Changing a minibinder against a hotdog fold thioesterase

The target was a hotdog fold thioesterase from Alphaproteobacteria.

Target sequence: MSRMPSLAEVNAFFEEAFPGSGARPVITGMREDEAVARLEAGPQHLRPGNYVSGPTQMSLADTVTYVAIFTRIGITPMTVTTSLNMTFLRPLIADVVIAKASLLTLGRTLAVAEVEIRGEDSARPASHAVVTYAIPRKD

Starting binder sequence: SLWSRESNGNTADLRRDPDGDFELILIMTRKDGSTRTFTFTFVDSDLASVIASAEESFEFMERLQARQ

The predicted pose of the binder on its target:
Amino acid sequence: MSRMPSLAEVNAFFEEAFPGSGARPVITGMREDEAVARLEAGPQHLRPGNYVSGPTQMSLADTVTYVAIFTRIGITPMTVTTSLNMTFLRPLIADVVIAKASLLTLGRTLAVAEVEIRGEDSARPASHAVVTYAIPRKD
Amino acid sequence: SLWSRESNGNTADLRRDPDGDFELILIMTRKDGSTRTFTFTFVDSDLASVIASAEESFEFMERLQARQ
Repeated sequence: MSRMPSLAEVNAFFEEAFPGSGARPVITGMREDEAVARLEAGPQHLRPGNYVSGPTQMSLADTVTYVAIFTRIGITPMTVTTSLNMTFLRPLIADVVIAKASLLTLGRTLAVAEVEIRGEDSARPASHAVVTYAIPRKD
Repeated sequence: SLWSRESNGNTADLRRDPDGDFELILIMTRKDGSTRTFTFTFVDSDLASVIASAEESFEFMERLQARQ
């Protein structure tokens, strides 16, 4: 049974990988096969009218998927080839964005997750993604 | 194709799918020749707003490629 890292450990990992403060997502929830990230949207994430940009949502989907994988195999810095299929259901207008990833499968070489992204105060997702990662093998 | 871009080995193509939604396919090419694919579907969106998002997303993908 693999051990799950703490929220503190995961957030420290991302702080080291992307040094700086402020406008980065924070991992706020983790359980087996699931992760939740919270982003306070700043100017770099927003278009006029407080519309959260597509690239911001894409980056958030990538990040929260990595964390969902960490819940099963621990914090593993790795290079993966990814495929991201994202559906933008409605404009995302929010000061705070919530992304939740759920693993659909995790094998030795492949991980697939589904991600929902919404405004903190909205019950309905603004976008949905299926994210596929190749997990490098030691061969 | 409703809109397309090609630059630095990267491509983007916007089309209308059979259900009438807009689909954007972005393909980033890495230095080693491998690719990363992003597929975006826009539901209940107008064309002008989708093209603006496609342009922004292609430029973002170009910056992402440059960091690798």

All structures and binding effects described here were computed, and none was measured.

The first candidate changed arginine 36 to methionine in the binder's fourth strand and came out ahead in the prediction. The arginine had formed a salt bridge with the target's Asp62, whereas methionine rested against its Thr81. Nonpolar packing apparently served this spot better than the charge pair. This candidate became the template, the design on which further changes were made.

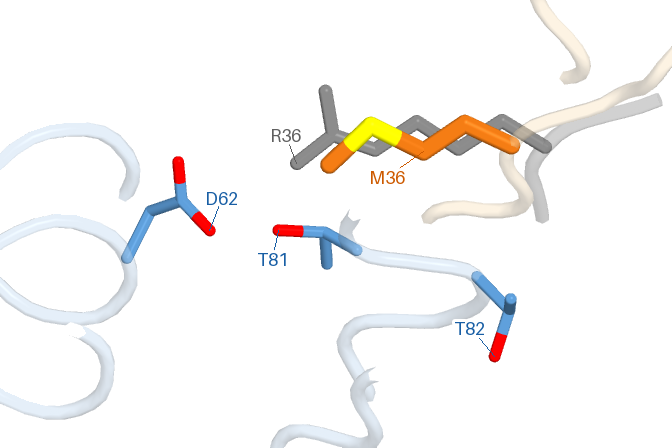
Binder arginine 36 (gray) to methionine (orange), with the target's Asp62, Thr81 and Thr82 (blue). Dashes in these pictures mark polar contacts in a single prediction; only those that persist from model to model count as bonds in the text.

Changing phenylalanine 40 to leucine, in the same strand, was strongly favored by the calculation. Leucine kept the ring's contacts with the target's Met58 and Phe88 but gave up Met86, while binder Phe60 gained contact with target Ser59. The smaller hydrophobic side chain may have let the surfaces settle together more comfortably. Leu40 joined the template.

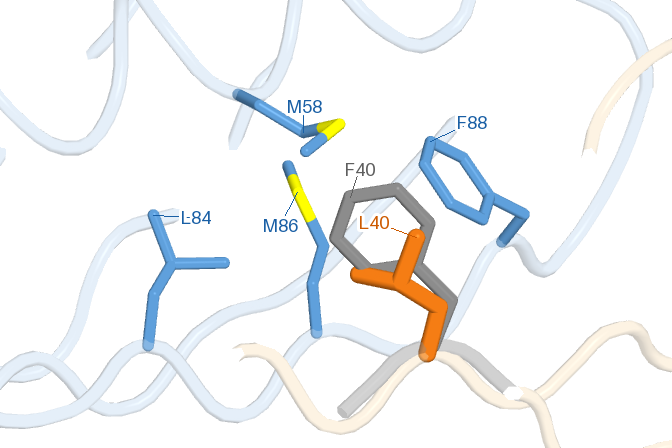
Binder phenylalanine 40 to leucine, with target Met58, Leu84, Met86 and Phe88.

Phenylalanine 38 to tyrosine in the fourth strand, combined with phenylalanine 60 to methionine in the binder's helix, left the prediction about level. Tyrosine still met the target's Met58 and Leu84, and methionine retained its Pro55 and Met58 but lost Ser59. Most packing thus survived, and the template stayed as it was.

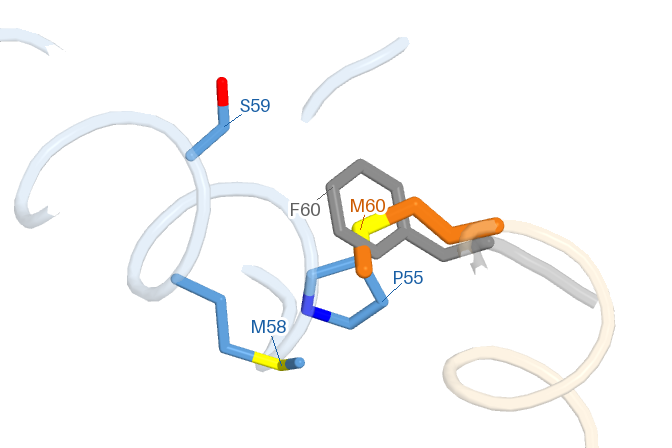
Binder phenylalanine 60 to methionine, with target Pro55, Met58 and Ser59.

A candidate pairing leucine 40 to valine with valine 43 to methionine, in the loop after the fourth strand, underperformed in silico. Position 40 traded the target's Met58 for Met86, and binder Phe38 also lost Met58. Met43 added contact with target Thr87, which perhaps could not compensate for the poorer coverage of Met58.

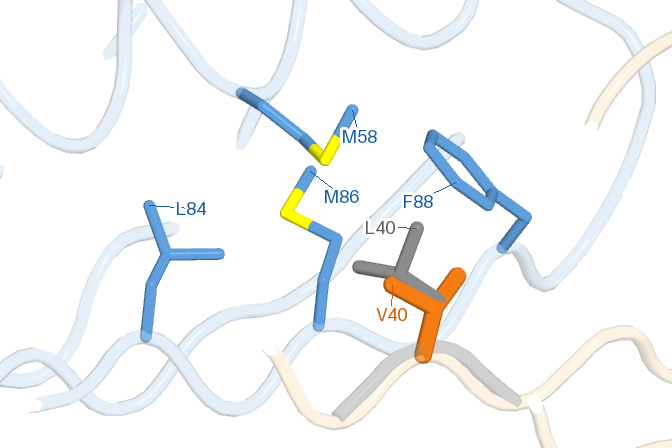
Binder leucine 40 to valine, with target Met58, Leu84, Met86 and Phe88.

Isoleucine 27 to threonine in the third strand, together with leucine 40 to phenylalanine, was predicted to destabilize the complex greatly. Neither residue at position 27 steadily touched the target. Phe40 regained target Met86 and binder Thr39 formed a hydrogen bond to target Asn85, but binder Phe60 lost target Ser59. Undoing the earlier leucine change probably hurt, though threonine may have contributed.

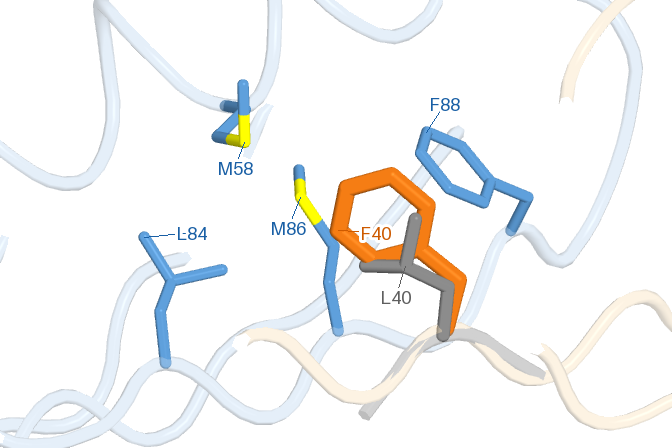
Binder leucine 40 to phenylalanine, with target Met58, Leu84, Met86 and Phe88.

In the helix, glutamate 56 to leucine made little difference to the calculation. Leucine lay against the target's Arg47 and Pro55 as glutamate had, but without the salt bridge to Arg47. Added hydrophobic character may have offset the lost attraction. The template kept glutamate.

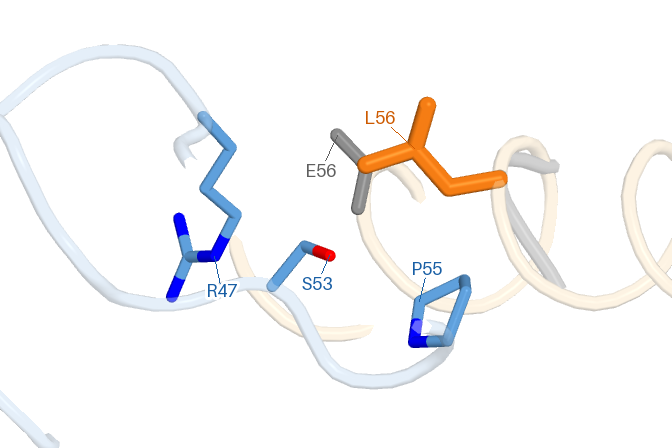
Binder glutamate 56 to leucine, with target Arg47, Ser53 and Pro55.

With leucine 40 to methionine and glutamate 56 to lysine, the next candidate came out far behind in the prediction. It could not be placed reliably on the target, so its contacts were unknown. A positive lysine where glutamate had paired with target Arg47 could have been repulsive, but the two changes could not be separated.

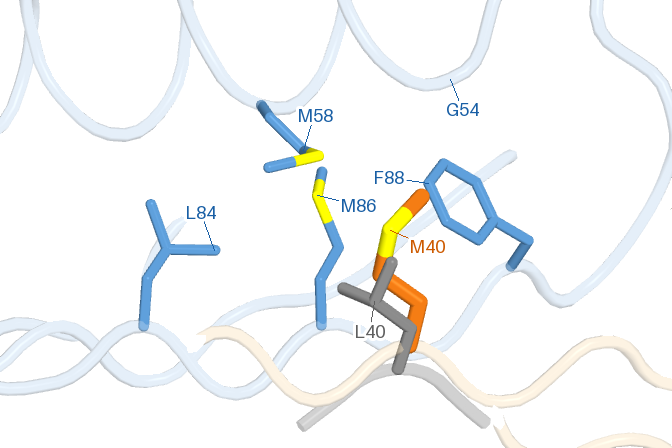
Binder leucine 40 to methionine, with target Gly54, Met58, Leu84, Met86 and Phe88.

Leucine 26 to isoleucine, in the third strand, was heavily disfavored by the calculation. Leucine had only grazed the target's Met58, and isoleucine made no lasting contact. Elsewhere, binder Met61 reached target Met58 while binder Met36 lost target Thr81. These shifts suggested that branching closer to the backbone had disturbed the binder's own packing.

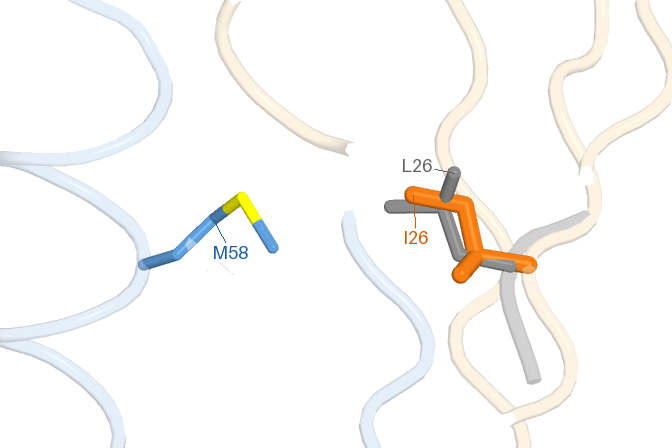
Binder leucine 26 to isoleucine, with target Met58.

The combination of phenylalanine 38 to alanine and leucine 40 to valine underperformed by a wide margin in silico. Alanine kept the target's Leu84 but no longer reached Met58, although valine touched Met58, Met86 and Phe88. Binder Phe60 also lost target Met58, and binder Thr39 lost target Asn85. Shrinking both side chains likely left the hydrophobic center underfilled.

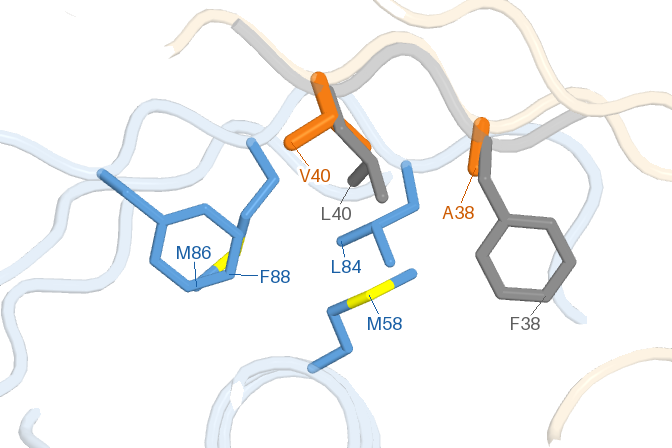
Binder phenylalanine 38 to alanine and leucine 40 to valine, with target Met58, Leu84, Met86 and Phe88.

Threonine 41 to leucine in the fourth strand, alongside phenylalanine 60 to tryptophan, was predicted to destabilize the complex markedly. Leucine preserved the backbone hydrogen bonds to the target's Met86 and Phe88 and the contact with Thr87. Tryptophan kept target Pro55 and Met58 and replaced packing against Ser59 with a hydrogen bond. The contacts did not explain so large a loss.

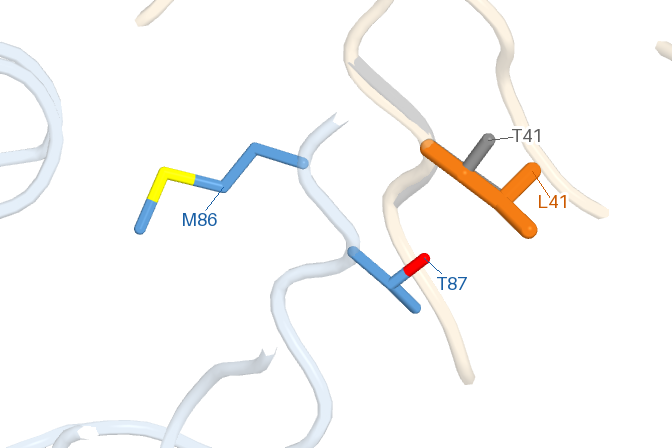
Binder threonine 41 to leucine, with target Met86 and Thr87.

Changing leucine 26 to asparagine put the candidate far behind the template in the prediction. The faint contact with target Met58 disappeared, and binder Phe60 lost target Ser59. Since both a polar and a hydrophobic replacement had fared poorly, leucine's particular shape seemed important, possibly as support for the interface.

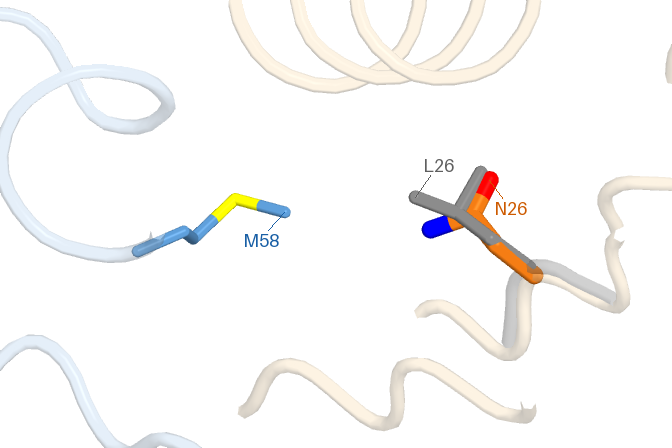
Binder leucine 26 to asparagine, with target Met58.

Glutamate 56 to tyrosine was disfavored by the calculation. The ring stayed against the target's Arg47 and Pro55, but the salt bridge was gone. Leucine had lost that bridge without penalty, so tyrosine's bulk or shape was probably part of the cost.

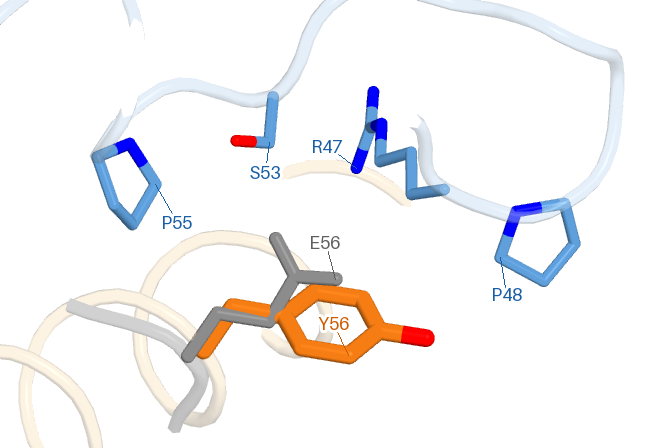
Binder glutamate 56 to tyrosine, with target Arg47, Pro48, Ser53 and Pro55.

A candidate carrying phenylalanine 42 to tyrosine in the fourth strand and serine 53 to tyrosine in the helix outperformed the template in silico. Tyr42 maintained the contact with target Phe88. Where serine had made no steady contact, Tyr53 lay against target Arg47, while binder Glu56 stopped packing against Arg47 and Pro55 but held its salt bridge. Aromatic rings pair well with arginine, which may explain the gain, though neither change was tested alone. Both entered the template.

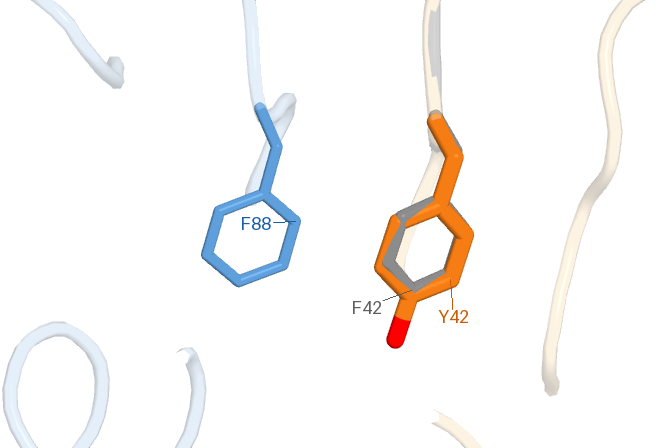
Binder phenylalanine 42 to tyrosine, with target Phe88.

Together, glutamate 56 to glutamine and phenylalanine 60 to lysine were predicted to destabilize the complex severely. Glutamine touched the target's Pro55 but lacked the bridge to Arg47, and lysine kept Pro55 while losing Met58. Putting a charge in place of a ring beside that hydrophobic patch was a plausible cause, perhaps compounded by the missing bridge.

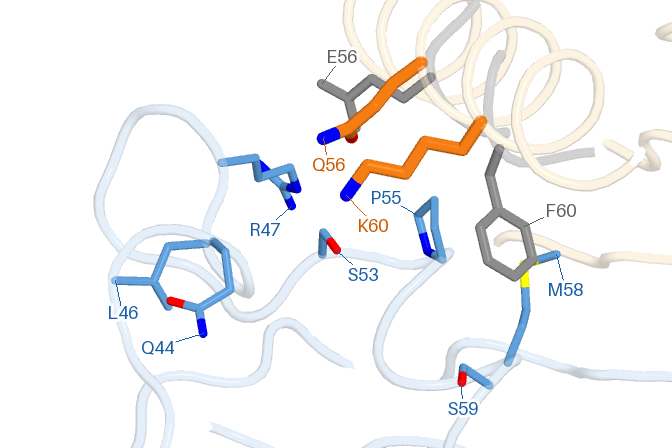
Binder glutamate 56 to glutamine and phenylalanine 60 to lysine, with target residues including Arg47, Pro55, Met58 and Ser59.

Valine 43 to isoleucine came out about even in the prediction. The loop residue kept its backbone hydrogen bond to the target's Phe88 and added contacts with Thr87 and Leu89. That extra packing brought no evident benefit, and valine stayed.

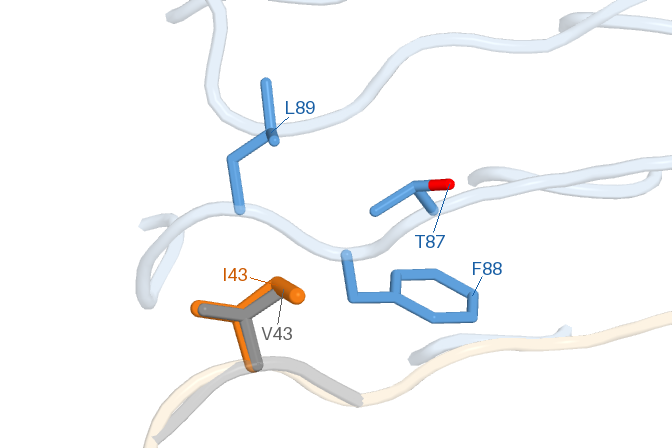
Binder valine 43 to isoleucine, with target Thr87, Phe88 and Leu89.

Pairing valine 43 to alanine with phenylalanine 60 to isoleucine was strongly disfavored by the calculation. No dependable arrangement of the complex emerged, so contacts offered no explanation. Isoleucine may have covered target Pro55 and Met58 less well than the ring, but the alanine could also have mattered.

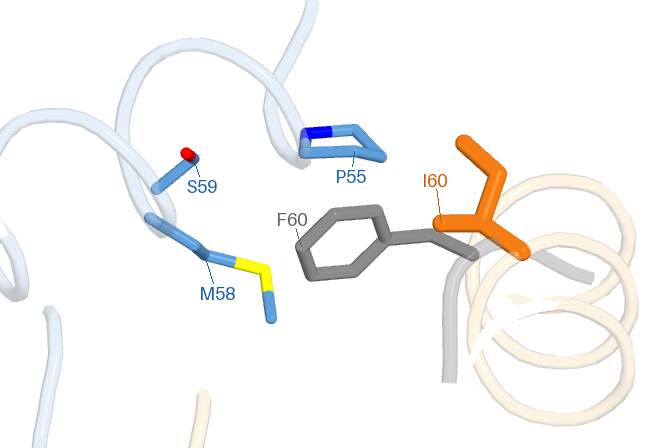
Binder phenylalanine 60 to isoleucine, with target Pro55, Met58 and Ser59.

Arginine 63 to alanine, in the helix, performed much like the template in silico. Neither side chain had a steady partner on the target, consistent with the neutral result. The change was not kept.

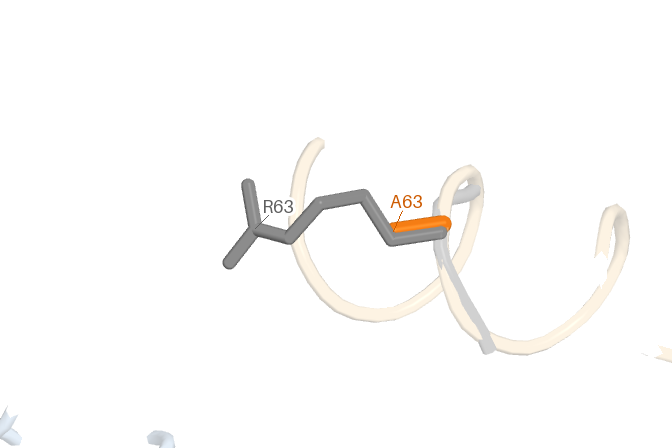
Binder arginine 63 to alanine, with no target residue near enough to draw.

The best design overall carried arginine 36 to methionine, phenylalanine 40 to leucine, phenylalanine 42 to tyrosine and serine 53 to tyrosine. It came out far ahead of the starting binder in the prediction, with a confidently modelled interface.

Final binder sequence: SLWSRESNGNTADLRRDPDGDFELILIMTRKDGSTMTFTLTYVDSDLASVIAYAEESFEFMERLQARQ

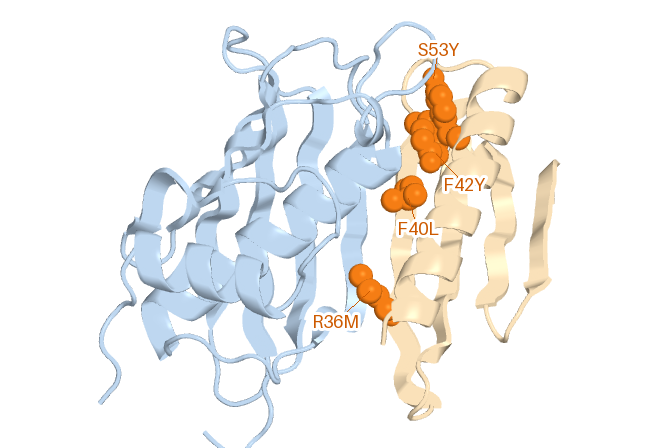
The final complex, with the target pale blue, the binder pale orange and the changed side chains as orange spheres.

The predictions favored a binder whose residues 37, 39, 41 and 43 made backbone hydrogen bonds along the target strand from Thr82 to Phe88. Around this pairing they favored hydrophobic packing: methionine at 36 against target Thr81, an aromatic ring at 38 against Met58 and Leu84, leucine at 40 against Met58 and Phe88, and a ring at 42 against Phe88. In the binder's helix, the preferred set was a large nonpolar residue at 60 over target Pro55 and Met58, with Tyr53 and Glu56 engaging target Arg47, although leucine was tolerated at 56.

The calculations argued against replacing binder Leu26, despite its minimal target contact, and against phenylalanine at 40 or tyrosine at 56. Less directly, because these changes came in pairs, they also discouraged shrinking positions 38 and 40, methionine at 40, lysine at 56 or 60, and tryptophan or isoleucine at 60.